# Shaping an antibody against 4a-hydroxytetrahydrobiopterin dehydratase

A lysine stands among the helices that form this site on 4a-hydroxytetrahydrobiopterin dehydratase from Sediminibacterium, and both chains of an antibody Fv reach toward it.

Target sequence: MKCLNADEVIKHMTVLDPSWELHVNAIQRKFVFKDFKNAFSFMSAVAAIAEKLNHHPDWTNNYNTVIIKLNTNDLGCLTELDFIFAREIDILN

Starting antibody: VH: QVQLQQSGAELMKPGASVKISCKATGYSITSYFLEWVKQRPGHGLEWIGEILPLIGKPHYNEKFKGKATFTADKSSNTAYMQLSSLTSEDSAVYYCARLRSSNSLDGLYWGQGTSVTVSS VL: DIKMTQSPSSMYASLGERVTITCKASQDINNLVNWFQQKPGKSPKTLIYRASNLADGVPSRFSGSGSGQDYSLTISSLEYEDMGIYYCLQLLNLPYTFGSGTKLEIK

This is the structural model for those sequences.
């Protein structure tokens, strides 16, 4: 698994939902739901994706709001797998 | 233009193994889940499983564990499904497909199908 | 496993009629359902993804709707080329599961 360079990151960002934000060595998106039940259901679906990829998010939930942050923690960078995960999350929303 | 081109029809004997290929053109298979689907007359469609070639990790429908094995060769942009210990129940058309998309830029594609016939 | 109950199993309709095919999931699938058309001797073709999004190149007479457990595919004005078998597929949980299919025949 290789760290992506800036040009590669920019290219991958263009395929994602525009709400994904580029942070230092990470991408992040905030999701707001009708209520806690819908937020938790979404998190459960994201967890299933995380298990399929063997790649897990850094995330928080506060009532109807979920913030998901993706990076490849072992490498301290963004990799192709972070963007695959983001695309899979976009499928759920 | 994206295309999934599968290998040709196979006539097999019981107990043998067969390997079906699925070559992608117009996109790299590395970063997309590729699904495998079985179609028998009168039995509809069954999901066999999927592989993400980047990590080489397959997921199998429990019904097909031990029957199907998925691999991928990134350099030839080709995925494979091997079916082992063939019986008449394995006679079917097999498809590879890319079935997961969030938007129109992430297209959805089916291979043309590979007919496998297992004769006594 | 999530069961997809598709109905009807077959139907006859006239050109220009509005046709509706349904799938009911055994649990909430959060709109993670695709619809496919398969013509005799051909591979399936994706019509609708994520419940309501029209796939690229698919005529606008096709539409998808629904939420929760209940989903529908609608053909607003049936054309002769629409004859074939239609399937739904849930993509929320492994194993992914298809509906049993609806054979659409034209008088």

The lysine is Lys52. Nearby lie hydrophobic residues, including Leu53, Ile84 and Ile91, and charged ones, including Arg87 and Glu88. Target residues carry no prefix, while H: and L: mark the antibody's heavy and light chains, each numbered sequentially.

All structures and effects on binding here are computed, with nothing measured. Each variant is compared with the parent sequence, the best design up to that point.

## H:S101Q

H:Ser101, in CDR-H3, only grazes Ile91. Does glutamine here make a better binder than the parent sequence?

Prediction: Yes, a better one, and H:S101Q is carried forward. Glutamine is longer and offers more hydrogen-bonding options, but it too merely brushes Ile91, so the contacts leave the gain unexplained.

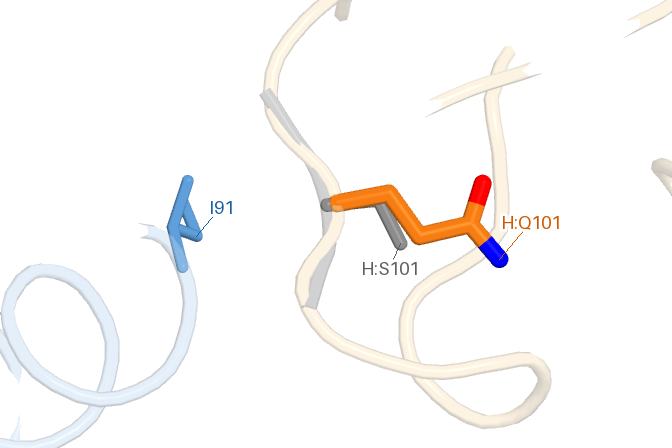
H:S101Q beside Ile91, with the old side chain in gray, the new one in orange and the target's residues in blue. The close-ups each come from a single predicted structure, whose polar contacts are dashed; some don't hold up in repeat predictions, and the text doesn't count them.

## H:F33Y

H:Phe33, in CDR-H1, rests against Lys52, Leu53 and Glu88. Should the tyrosine variant bind worse?

Prediction: Yes, worse, so phenylalanine stays. Tyrosine meets the same residues. Its hydroxyl may be costly to bury without a hydrogen-bond partner.

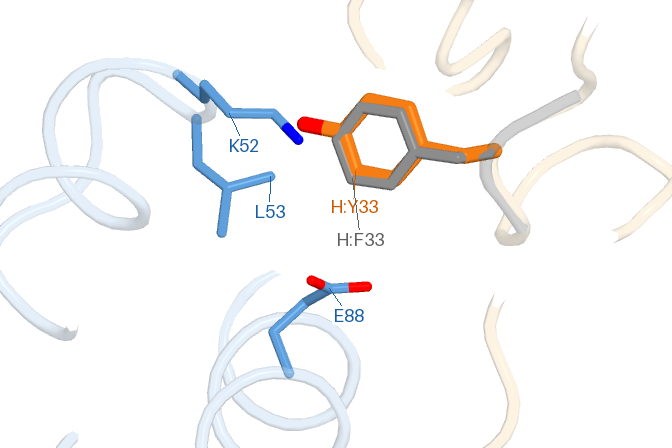
H:F33Y with Lys52, Leu53 and Glu88.

## L:R50T

L:Arg50, in CDR-L2, lies against Ile91. Is the threonine variant a poorer binder?

Prediction: Yes, a poorer one, and it is dropped. Threonine hardly reaches Ile91, although L:Leu32 gains contact with Leu92. Arginine's length is probably needed to span the gap.

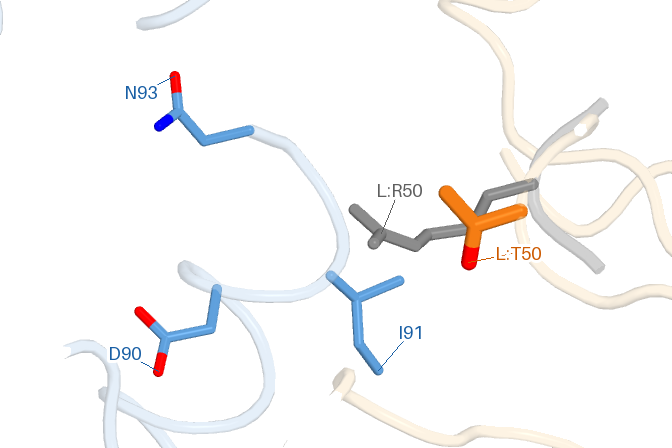
L:R50T with Asp90, Ile91 and Asn93.

## L:N30H

L:Asn30, in CDR-L1, lightly touches Leu92. Does histidine improve on the parent sequence?

Prediction: No, it binds less well, so asparagine stays. Histidine packs against Ser41 and hydrogen-bonds to it, while H:His59 gains a hydrogen bond to the Lys52 backbone. These additions do not explain the loss, and they show that extra contacts need not mean a better design.

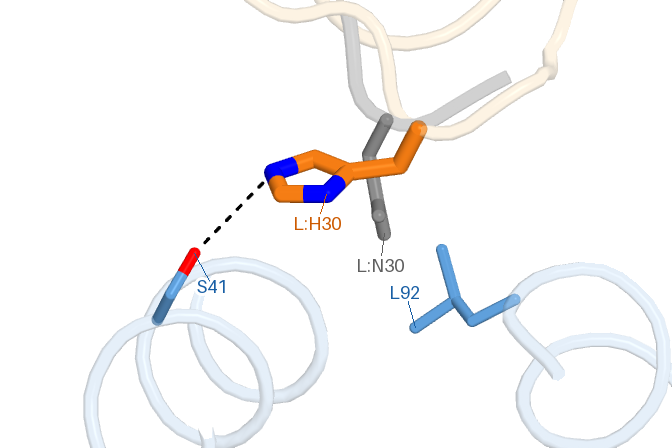
L:N30H with Ser41 and Leu92.

## H:S102R

H:Ser102, in CDR-H3, sits against Asp90 and Ile91. Should we expect weaker binding with arginine?

Prediction: Yes, weaker, and serine is kept. Arginine retains those neighbours, forms a salt bridge with Asp90, hydrogen-bonds to the Val15 backbone and presses against Arg87. L:Leu32 also picks up Leu92. Fitting a long, positive side chain beside Arg87 may cost more than the new bonds repay.

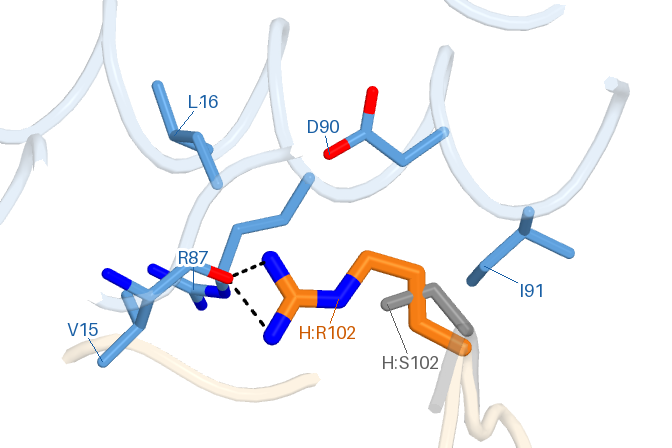
H:S102R with Val15, Leu16, Arg87, Asp90 and Ile91.

## H:L52F

H:Leu52, in CDR-H2, packs against Ile84. Does phenylalanine make a poorer binder?

Prediction: Yes, a far poorer one, so leucine stays. The ring lies against Ser44 and Ala45 instead. H:Ser31 loses its packing with Glu80 and Ile84, and H:Leu54 loses Glu80. The ring seems too bulky for leucine's place, pushing the antibody into a different pose.

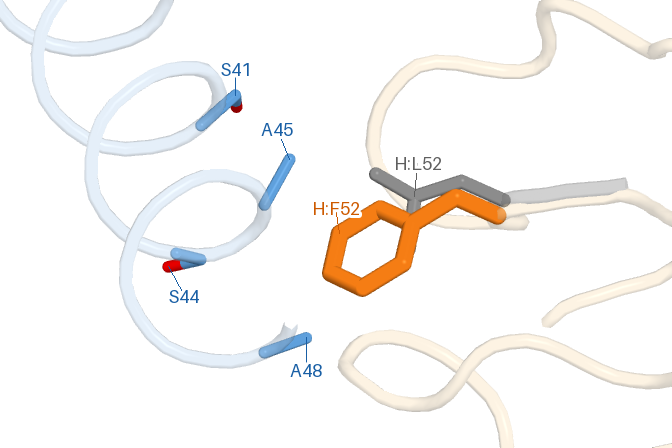
H:L52F with Ser41, Ser44, Ala45 and Ala48, the old binder laid onto the new pose.

## L:L94D

L:Leu94, in CDR-L3, leans on Lys52. Is the aspartate variant the better binder?

Prediction: Yes, it is, and L:L94D joins the parent sequence. Aspartate forms a salt bridge with Lys52, and the positive H:Arg100 no longer sits close to that lysine. A carboxylate probably suits the lysine's charged tip better than a hydrocarbon does.

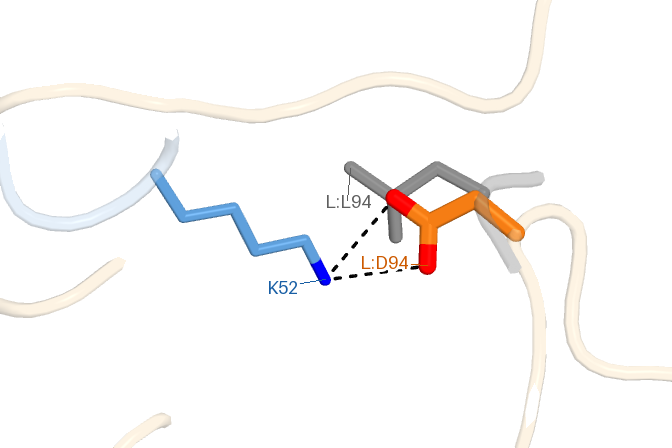
L:L94D with Lys52.

## H:Y32R

H:Tyr32, in CDR-H1, lies against Arg87. Should arginine here bind worse than the parent sequence?

Prediction: Yes, worse, and the change is discarded. The new arginine still touches Arg87, bringing like charges together. H:Ser31 loses its hydrogen bond to Glu80 and its packing with Glu80 and Ile84. Repulsion may be unsettling this part of the loop.

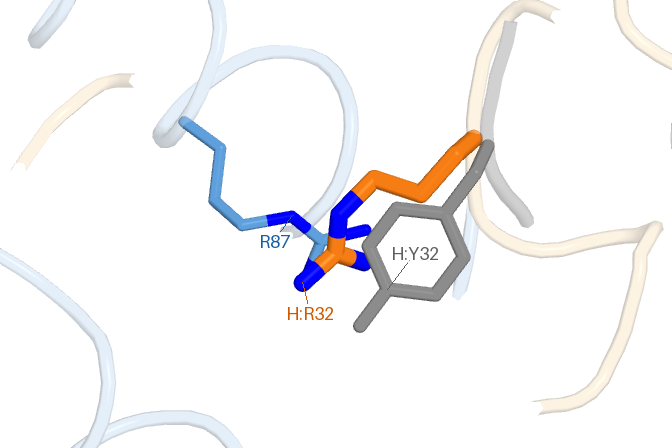
H:Y32R with Arg87.

## L:L32S

L:Leu32, in CDR-L1, covers Ile91 and Leu92. Is the serine variant a poorer binder?

Prediction: Yes, a poorer one, so leucine remains. Serine makes no lasting contact with the target. It is probably too small and polar to cover this hydrophobic patch.

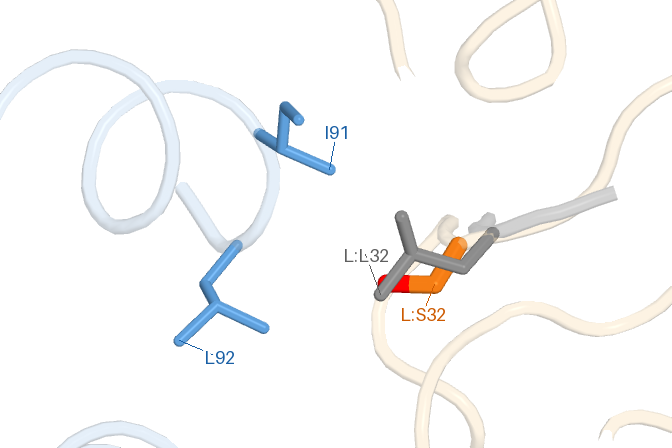
L:L32S with Ile91 and Leu92.

## H:L54F

H:Leu54, in CDR-H2, nestles against Met1, Glu80, Leu81 and Ile84. Does phenylalanine make a better binder?

Prediction: No, the two are on par, and leucine is kept. The ring touches the same residues, suggesting that this spot has room for either hydrophobic side chain.

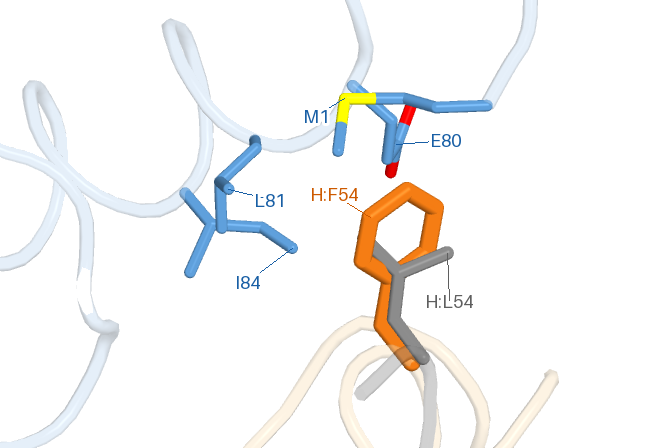
H:L54F with Met1, Glu80, Leu81 and Ile84.

## H:F33L and H:L105E

In the current parent sequence, H:Phe33 contacts Leu53 and Glu88, and H:Leu105, in CDR-H3, contacts Val15. Should leucine at the first position and glutamate at the second weaken binding?

Prediction: Yes, binding is weaker, and neither change is kept. H:Leu33 packs against Lys52 instead, and H:Glu105 scarcely touches Val15. H:Ser31 loses its packing with Glu80 and Ile84, while H:Lys57 gains a hydrogen bond to the Glu51 backbone. Lost hydrophobic packing is a plausible cause, but we cannot assign it to either change alone.

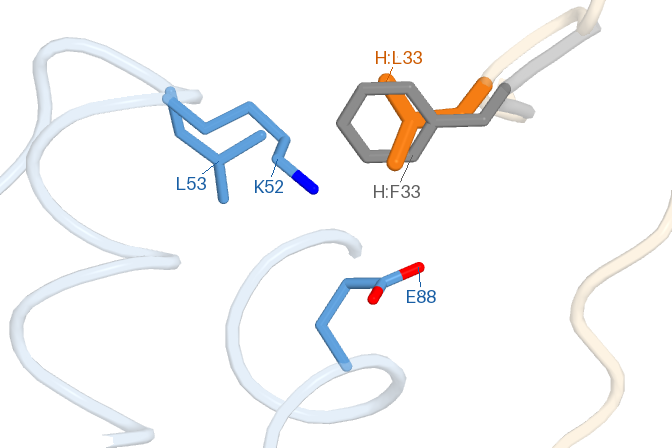
H:F33L with Lys52, Leu53 and Glu88.

## L:Y96P

L:Tyr96, in CDR-L3, hydrogen-bonds to Lys52. Is the proline variant a poorer binder?

Prediction: Yes, a poorer one, so tyrosine stays. Proline has no stable contact with the target, and H:Leu54 slips off Ile84. The missing bond to Lys52 probably matters, and proline may also distort the loop.

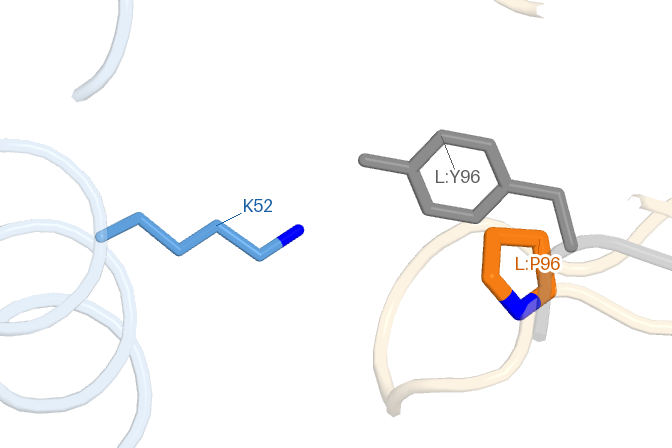
L:Y96P with Lys52.

## H:L108T and L:L91G

Neither H:Leu108, in CDR-H3, nor L:Leu91, in CDR-L3, makes steady contact with the target. Do threonine and glycine, respectively, give a better binder?

Prediction: Yes, a better one, and both changes are carried forward. The new residues also stay clear of the target, and H:Arg100 moves back near Lys52 despite their like charges. The contacts do not explain the gain. Smaller residues might let the loops settle differently, but neither change can be credited separately.

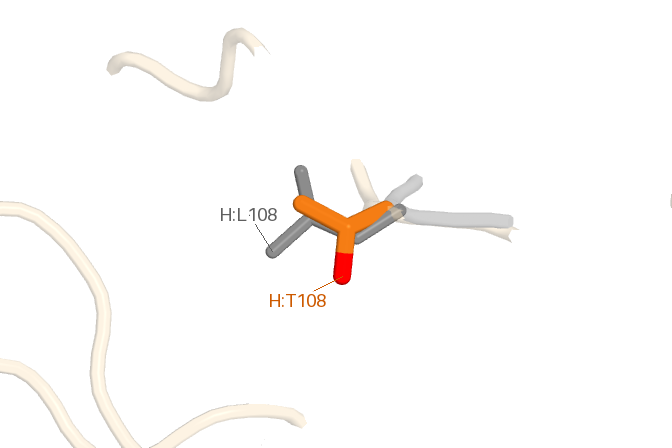
H:L108T, with no target residue close enough to be drawn.

## H:I55V

H:Ile55, in CDR-H2, rests on Leu53. Should the shorter valine bind worse?

Prediction: No, about the same, and isoleucine is retained. Valine still reaches Leu53, so isoleucine's extra carbon appears to contribute little.

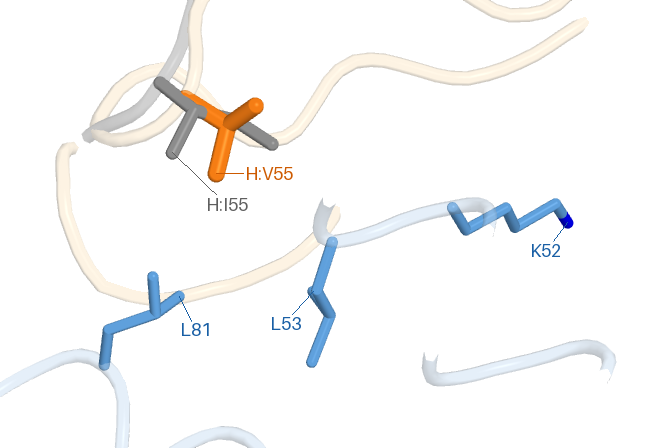
H:I55V with Lys52, Leu53 and Leu81.

## H:Y32W

H:Tyr32 still lies against Arg87. Is the tryptophan variant a poorer binder than the parent sequence?

Prediction: Yes, a far poorer one, and tyrosine stays. Tryptophan also packs against Arg87, and H:Arg100 moves away from Lys52, neither of which explains so large a loss. Since arginine also fares worse here, the position may depend on tyrosine's particular size and shape.

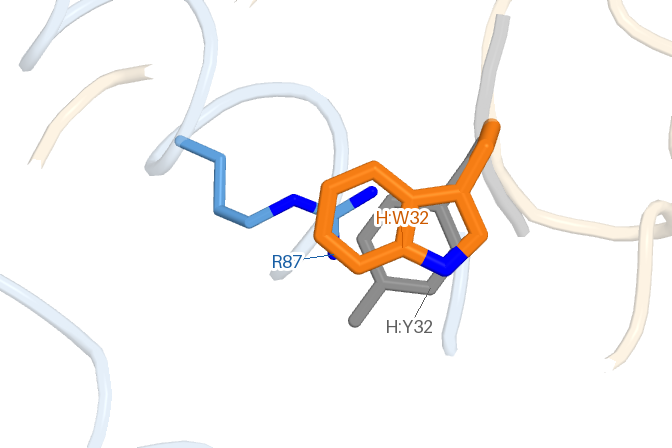
H:Y32W with Arg87.

## What this target wants from a binder

The best design carries H:S101Q, H:L108T, L:L91G and L:L94D. It is predicted to bind far better than the starting antibody, and its interface is modelled with confidence.

Final antibody: VH: QVQLQQSGAELMKPGASVKISCKATGYSITSYFLEWVKQRPGHGLEWIGEILPLIGKPHYNEKFKGKATFTADKSSNTAYMQLSSLTSEDSAVYYCARLRQSNSLDGTYWGQGTSVTVSS VL: DIKMTQSPSSMYASLGERVTITCKASQDINNLVNWFQQKPGKSPKTLIYRASNLADGVPSRFSGSGSGQDYSLTISSLEYEDMGIYYCLQGLNDPYTFGSGTKLEIK

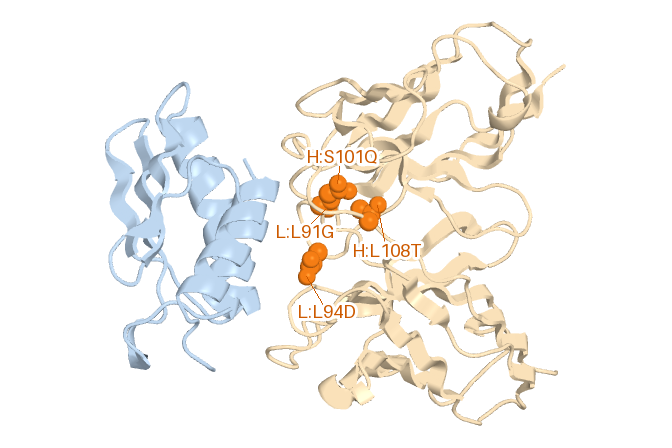
The final complex, with the target in pale blue, the binder in pale orange and the side chains that differ from the start as orange spheres.

The predictions favor surrounding Lys52 with acidic and polar partners: salt bridges from H:Glu50 and L:Asp94, and a hydrogen bond from L:Tyr96. Beside them, H:Phe33 covers Leu53 and Glu88, and H:Arg100 pairs with Glu88.

Around Ile84 and Leu53, they favor hydrophobic side chains of the right size. H:Leu52 is best left as leucine, whereas H:54 accepts leucine or phenylalanine and H:55 accepts isoleucine or valine. H:Ser31 hydrogen-bonds to Glu80, and tyrosine is the preferred residue of those tried at H:32, against Arg87.

At the target's C-terminal end, they favor hydrophobic L:Leu32 on Ile91, small H:Ser102 and long L:Arg50, which in the final model hydrogen-bonds to the backbone of Asp90, Ile91 and Asn93. They also favor H:Gln101 and the pairing of H:Thr108 with L:Gly91, for reasons the contacts do not reveal.

The predictions argue against added bulk at H:32 or H:52, new positive charge beside Arg87, a hydroxyl on the H:33 ring, histidine at L:30, and short replacements that lose their reach to Ile91 or Lys52.